Substitutions in a nanobody against a ferritin-like protein

A phenylalanine on a helix of the target marked the place where the binder's three CDR loops met. The target was a ferritin-like domain-containing protein from Candidatus Epulonipiscium sp., and the binder was a 119-residue nanobody, numbered here sequentially. All structures and binding outcomes were computed, not measured.

Target sequence: MQEQNIKLFQEAINEQYEAIKYYGDMKKQTKDSNNIAVIDQIQKDKMKHMNVLQEIYAFYKGIHHQPILQTERTYKKRFIEEVEESLFHEGKNLKFYQSIYFGSTYAPIRDRLHDLLLDLNQHTNWLTYMYAKEINR

Starting binder: QVQLVESGGGLVQAGGSLRLSCAASGSVSSNNRMGWYRQAPGKQRELVAAIGPLGLITYADSVKGRFTISRDNAKNTVYLQMNSLKPGDTAVYYCNLNDFRFYRVTSYWGQGTQVTVSS

Folding the sequences together gives this model.
Amino acid sequence: MQEQNIKLFQEAINEQYEAIKYYGDMKKQTKDSNNIAVIDQIQKDKMKHMNVLQEIYAFYKGIHHQPILQTERTYKKRFIEEVEESLFHEGKNLKFYQSIYFGSTYAPIRDRLHDLLLDLNQHTNWLTYMYAKEINR
Amino acid sequence: QVQLVESGGGLVQAGGSLRLSCAASGSVSSNNRMGWYRQAPGKQRELVAAIGPLGLITYADSVKGRFTISRDNAKNTVYLQMNSLKPGDTAVYYCNLNDFRFYRVTSYWGQGTQVTVSS
């Protein structure tokens, strides 16, 4: 495993840990049971993705990476503003995983990363629908 | 690094108008929320208006119908048109940019511009 690739997987694991905390906080900001269910499923998928990334990392390093959390405070926002923001977080996340996918030459790992990419695309679809519903309230 | 430069503040009579501008420079992405906050002496800083990357606009109730926020994405500049100004609008107005990065938000603030509304 090249040193550059190891750092990319460490960063990916850190970002998934951030995402898990992000969606955990986000679902507390709405009382709408349909929104909570969608956000909860996204959070569960992020946990699944983190486990996949840790398995890949451990395949090369023999140990799991200790995640690093870099949470910054922001001003309080309305829920619809959180939904708008999440779409752009997911857009960046999708591009980041795409770069890791293209850097992977071992087919079994690349196939797992492809499955992650499909999940991320679906999360964007769900958040877009949620945004459309919230803007029409 | 992002730098924010406000302009357009000043002294104005009640009922008058001012237009604030805030230009963002540096490593500015298209994935941000820009806005204006204000702080009067002895009070907490409060949101005045904000505009998100999809065009979602938020106004404080006290300024709705009088203030208009807009942005020019090509210039990374946000504007606040303030009409029908009242003495209660007197404050330091701060430009804010929230840059969205990997489930984190980095907040940048301008130095502020004074708006004084005389009766």

That phenylalanine, Phe88, lay among glutamate-rich helices, near a loop bearing lysines and arginines. The binder's CDR2 covered target Glu81 and Glu84, while CDR3 reached across target His89 toward Tyr22.

1. The F100L, V105W mutant was compared with the starting design, and its predicted binding was far worse. In CDR3, Phe100 had rested against target Glu85, Phe88 and His89, while Val105 had only grazed the surface. The mutant could not be placed reliably. Either the lost ring or the bulky tryptophan may have been responsible.

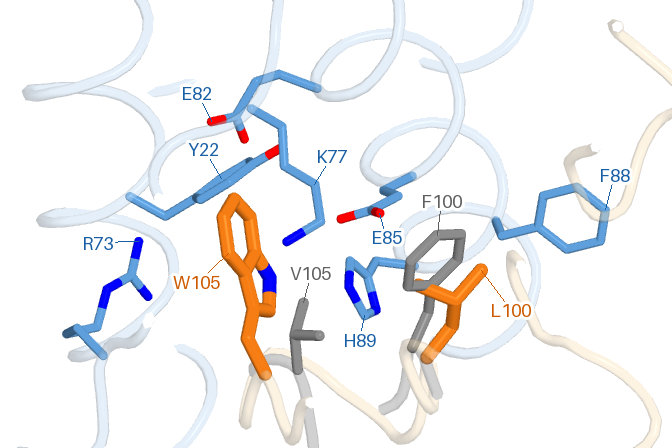
F100L and V105W near target Lys77, Glu85, Phe88 and His89, with old side chains gray, new ones orange and target residues blue. Throughout, dashed lines are the polar contacts of just the one model drawn; a bond that most other predictions lack is treated as absent in the text.

2. The predicted effect of R104T and V105N on binding was neutral. Binder Arg104 had lain against target Glu18 and hydrogen-bonded to Gln70, whereas threonine made only glancing contact. Binder Asn105 gained a hydrogen bond to target Glu85, and binder Arg101 a backbone bond to His89. Gains and losses may have cancelled, and the starting design was retained.

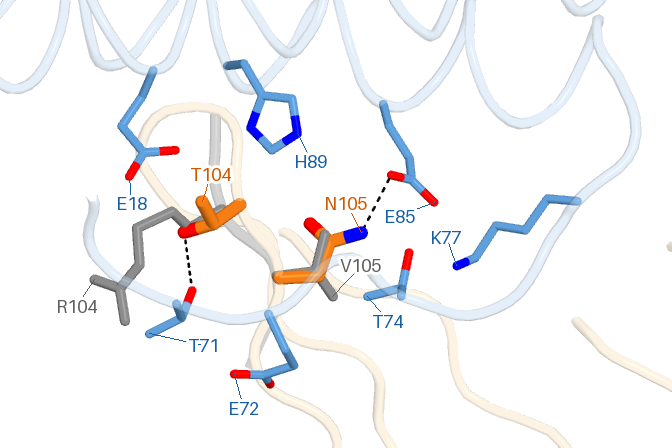
R104T and V105N near target Glu18, Thr71 and Glu85.

3. Carrying L56Y in CDR2 and Y103T in CDR3, the binder was predicted to bind far more weakly than the running best. Leu56 had contacted target Ile80, Glu81 and Glu84. Tyr103 had nestled against target Ala19, Tyr22, Tyr23 and His89, hydrogen-bonding to Lys46, Glu90 and Asn93. No dependable complex emerged. Threonine was probably too short to fill that pocket, although the larger residue at 56 may also have interfered.

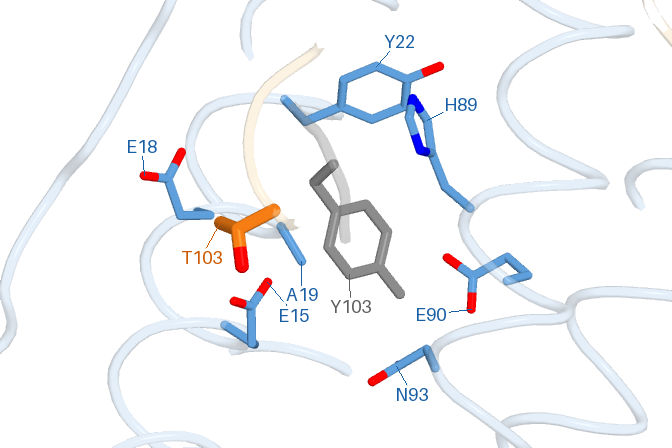
Y103T laid onto the earlier pose, beside target Tyr22, His89, Glu90 and Asn93.

4. The F100Y mutant was set against the running best, and its computed binding was far worse. Only a hydroxyl had been added to the ring lying on target Glu85, Phe88 and His89, yet the binding mode became uncertain. The contacts did not explain so large an effect.

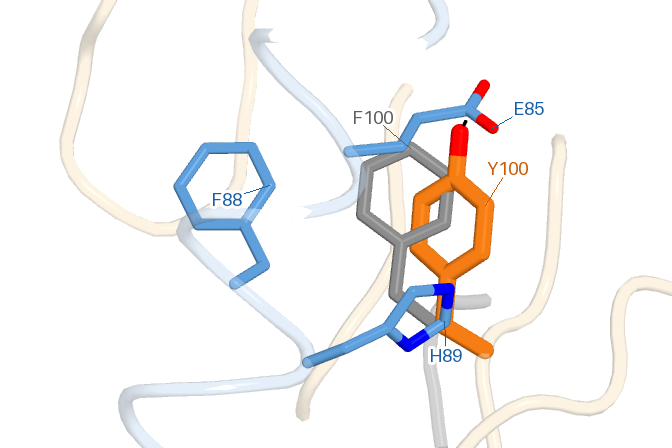
F100Y beside target Glu85, Phe88 and His89.

5. The modelled effect of R104D and V105S was strongly negative. Binder Arg104 had met target Glu18 and Gln70, Val105 had made little contact, and the mutant found no convincing placement. Since mutant 2 had tolerated neutral replacements at both positions, repulsion between the new aspartate and target Glu18 was a plausible cause, though the serine was not tested separately.

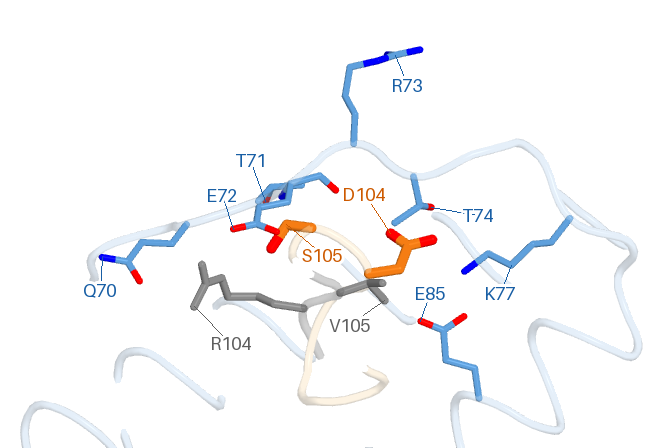
R104D and V105S laid onto the earlier pose, near target Gln70, Glu72 and Glu85.

6. With N98E and F100Y in CDR3, the binder formed a stronger predicted interaction and became the running best. Asn98 had made no lasting contact, but the longer, charged glutamate formed a salt bridge with target Lys77. Binder Tyr100 lay against target Glu85 and His89, while binder Arg33 gave up its salt bridge to Glu84 and met Lys77. Because F100Y alone had fared badly, the comparison credited Glu98, at least alongside the tyrosine.

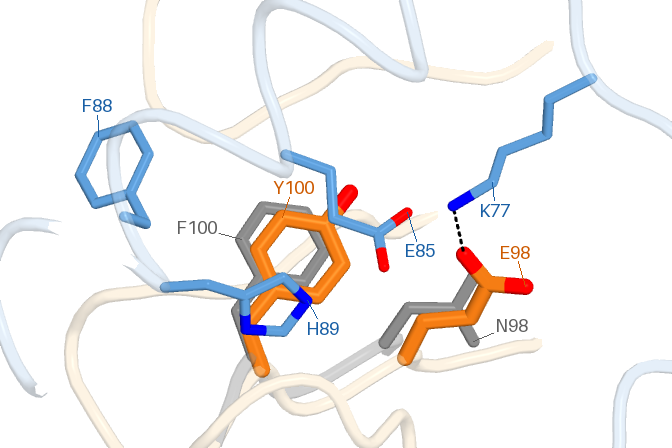
N98E and F100Y with target Lys77, Glu85, Phe88 and His89.

7. The E98D, F102G mutant was judged far worse than the running best in predicted binding. Binder Glu98 had paired with target Lys77, and Phe102 had covered target Glu15, Lys92, Asn93 and Phe96. The mutant's position was unresolved. Aspartate may have been too short for the salt bridge, but an aromatic side chain was removed at the same time.

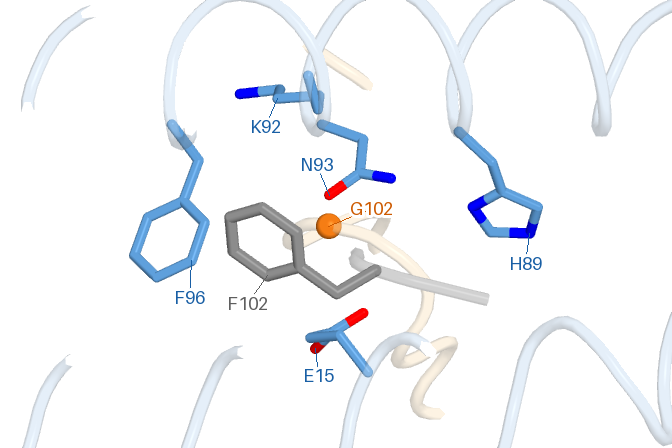
F102G near target Glu15, Lys92, Asn93 and Phe96.

8. The predicted effect of F102G and S107E was positive, and both entered the running best. Binder Gly102 traded the ring's packing for a backbone hydrogen bond to target His89. Further along CDR3, Ser107 had lacked a steady partner, whereas glutamate hydrogen-bonded to the side chain and backbone of target Thr74. Neither substitution was isolated, but the ring was dispensable here, which cast suspicion on E98D in mutant 7.

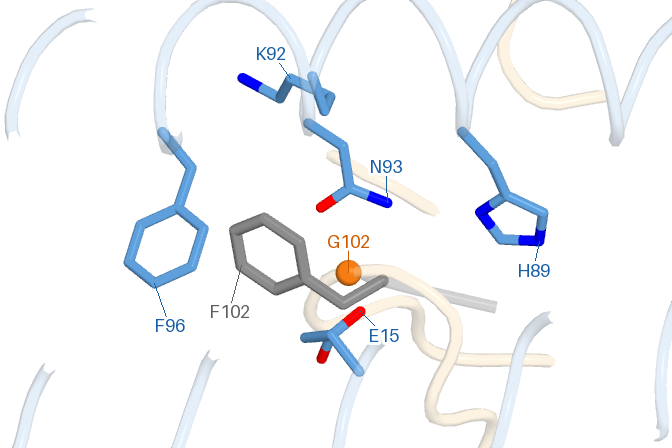
F102G beside target Glu15, His89, Lys92 and Phe96.

9. Carrying T58H and Y59W in CDR2, the binder was expected to bind far more weakly than the running best. Thr58 had hydrogen-bonded to target Glu81, and Tyr59 had made a backbone bond to target Arg78. No reliable arrangement replaced these contacts, perhaps because larger side chains kept this strand from lying close to the target.

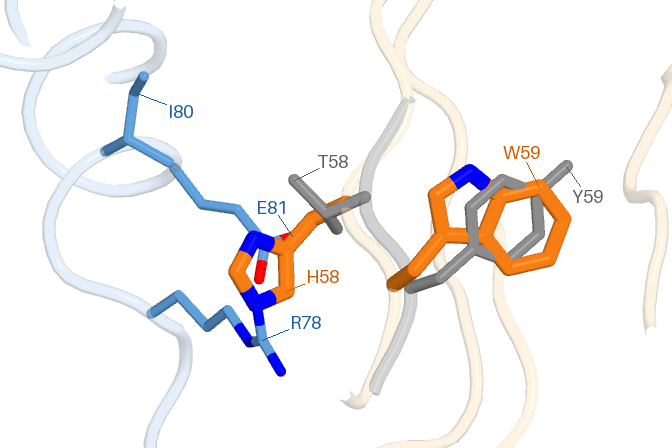
T58H and Y59W laid onto the earlier pose, with target Arg78, Ile80 and Glu81.

10. The L56F mutant was assessed against the running best, and its modelled binding was far worse. The leucine had fitted among target Ile80, Glu81, Glu84 and Tyr131, with a backbone hydrogen bond to Glu84. Phenylalanine, although also hydrophobic, gave no well-defined complex, suggesting that the site could not accommodate a rigid ring.

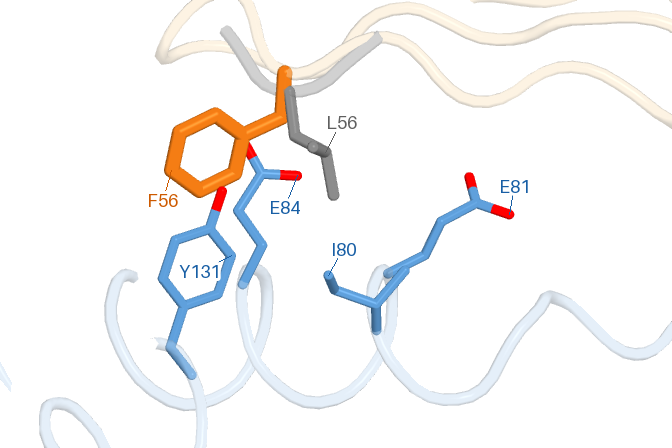
L56F laid onto the earlier pose, among target Ile80, Glu81, Glu84 and Tyr131.

11. The computed effect of R101S was neutral, and the substitution was not kept. This CDR3 arginine had merely brushed target Glu15, while serine made a backbone hydrogen bond to target Lys92. Elsewhere, binder Glu98 gained a hydrogen bond to target Tyr75 and binder Gly55 lost one to Glu84. The arginine apparently contributed little.

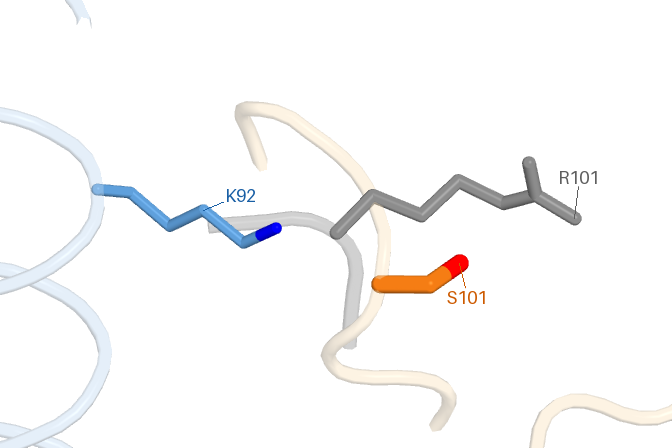
R101S near target Lys92, with the old binder laid onto the new pose.

12. With Y103S and R104S, the predicted interaction was far weaker than that of the running best. Binder Tyr103 had filled its pocket, by now hydrogen-bonding to target Tyr23 and Glu90, and binder Arg104 had formed a salt bridge with Glu15. The serines yielded no trustworthy placement. As in mutant 3, an emptied pocket was a likely cause, though neither mutant changed the tyrosine alone.

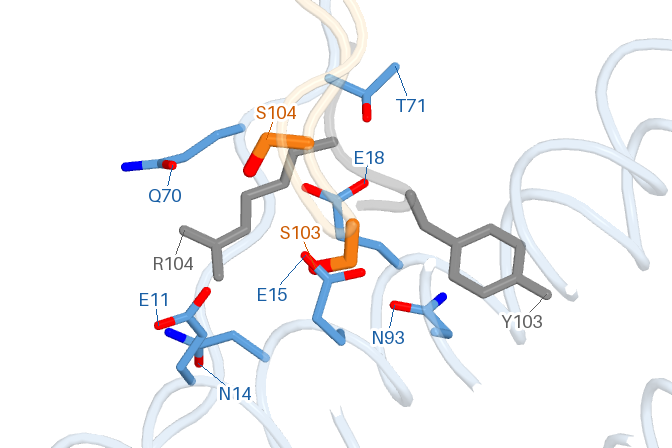
Y103S and R104S laid onto the earlier pose, near target Glu15, Glu18, Gln70 and Asn93.

13. The L56M, Y59E mutant was compared with the running best, and its predicted binding was far worse. Binder Leu56 had sat between target Ile80 and Tyr131, with binder Tyr59 bonded through the backbone to Arg78. The mutant had no clear binding mode. Flexible methionine may have fitted less well than branched leucine, or the glutamate may have disturbed the strand.

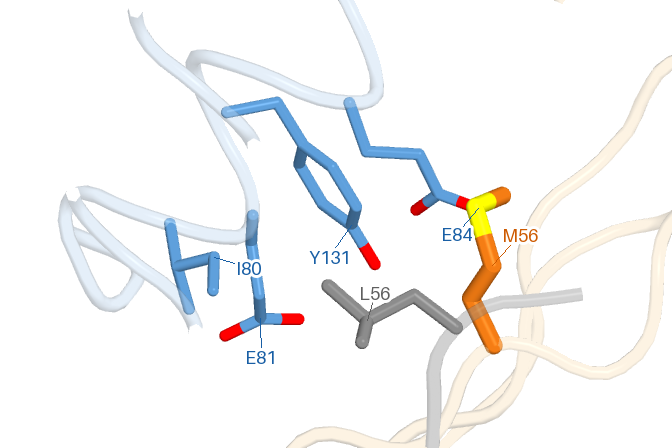
L56M laid onto the earlier pose, among target Ile80, Glu81, Glu84 and Tyr131.

14. The predicted effect of G52N in CDR2 was strongly negative. Asparagine hydrogen-bonded to target Glu84, which glycine had scarcely reached, and leaned on Phe88. However, binder Asn31, Arg33 and Pro53 lost their packing against target Phe88, Lys77 and Glu84, respectively. The added side chain seemed to make its contacts by displacing its neighbors.

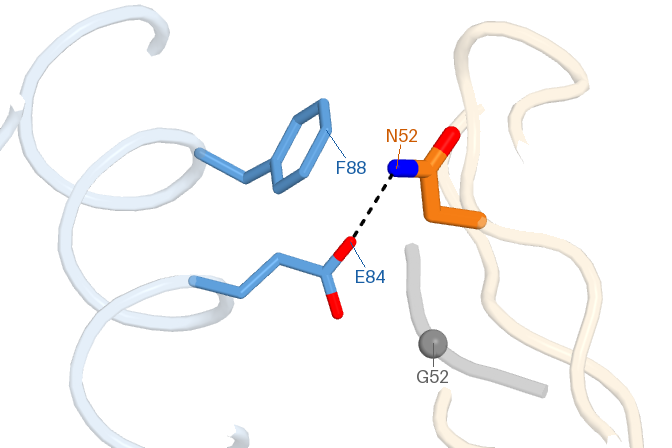
G52N beside target Glu84 and Phe88.

15. Carrying N31D in CDR1, the binder formed a stronger modelled interaction and became the running best. Aspartate preserved the asparagine's contact with target Phe88 and added a salt bridge to Lys92. A complementary charge in a side chain of similar size probably explained the gain, which came despite a lost hydrogen bond between binder Thr58 and target Glu81.

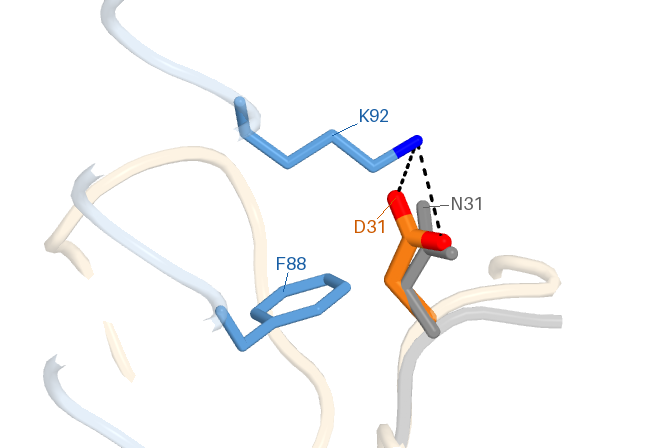
N31D beside target Phe88 and Lys92.

16. The G102A mutant was judged worse than the running best in computed binding. Alanine kept the backbone hydrogen bond to target His89 and added contact with Glu15, but neighboring binder Tyr103 lost its hydrogen bonds to target Glu15 and Tyr23. The methyl group may have shifted the tyrosine in its pocket. Glycine was retained.

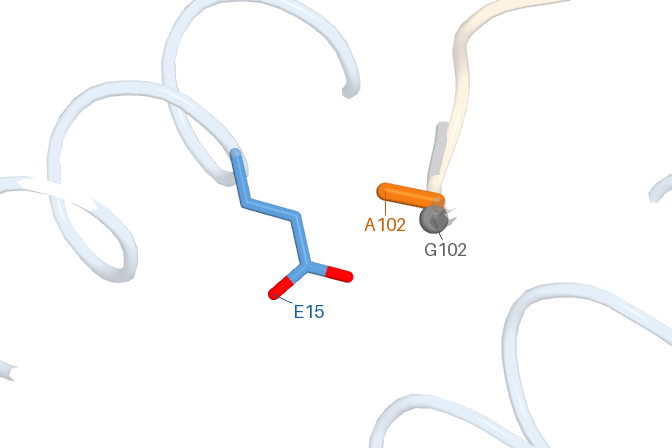
G102A beside target Glu15.

The best design overall was mutant 15, which combined N31D, N98E, F100Y, F102G and S107E and was predicted to bind far better than the start.

Final binder: QVQLVESGGGLVQAGGSLRLSCAASGSVSSDNRMGWYRQAPGKQRELVAAIGPLGLITYADSVKGRFTISRDNAKNTVYLQMNSLKPGDTAVYYCNLEDYRGYRVTEYWGQGTQVTVSS

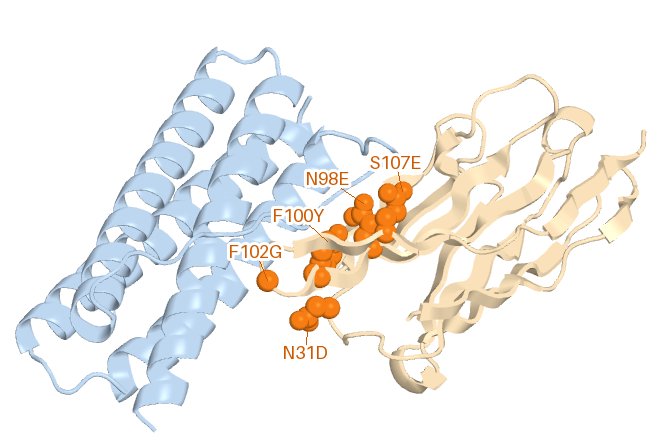
The final complex, with the target pale blue, the binder pale orange and the side chains that differ from the start as orange spheres.

Against this target, the predictions favored a binder with Tyr103 in the pocket by target Tyr22 and His89, a leucine at 56, and an aromatic ring at 100, where tyrosine succeeded only alongside Glu98. Around that core they favored acidic side chains within reach of specific target partners: Asp31 for Lys92, Glu98 for Lys77 and, introduced together with Gly102, Glu107 for Thr74. Binder positions 101, 104 and 105 tolerated some small, neutral polar residues. The predictions disfavored asparagine in place of Gly52, alanine in place of Gly102 and phenylalanine at 56. On the less certain evidence of paired substitutions, they also disfavored shortening Glu98 or Tyr103, enlarging residues 58 and 59, and placing an acid at 104 near the target's glutamates.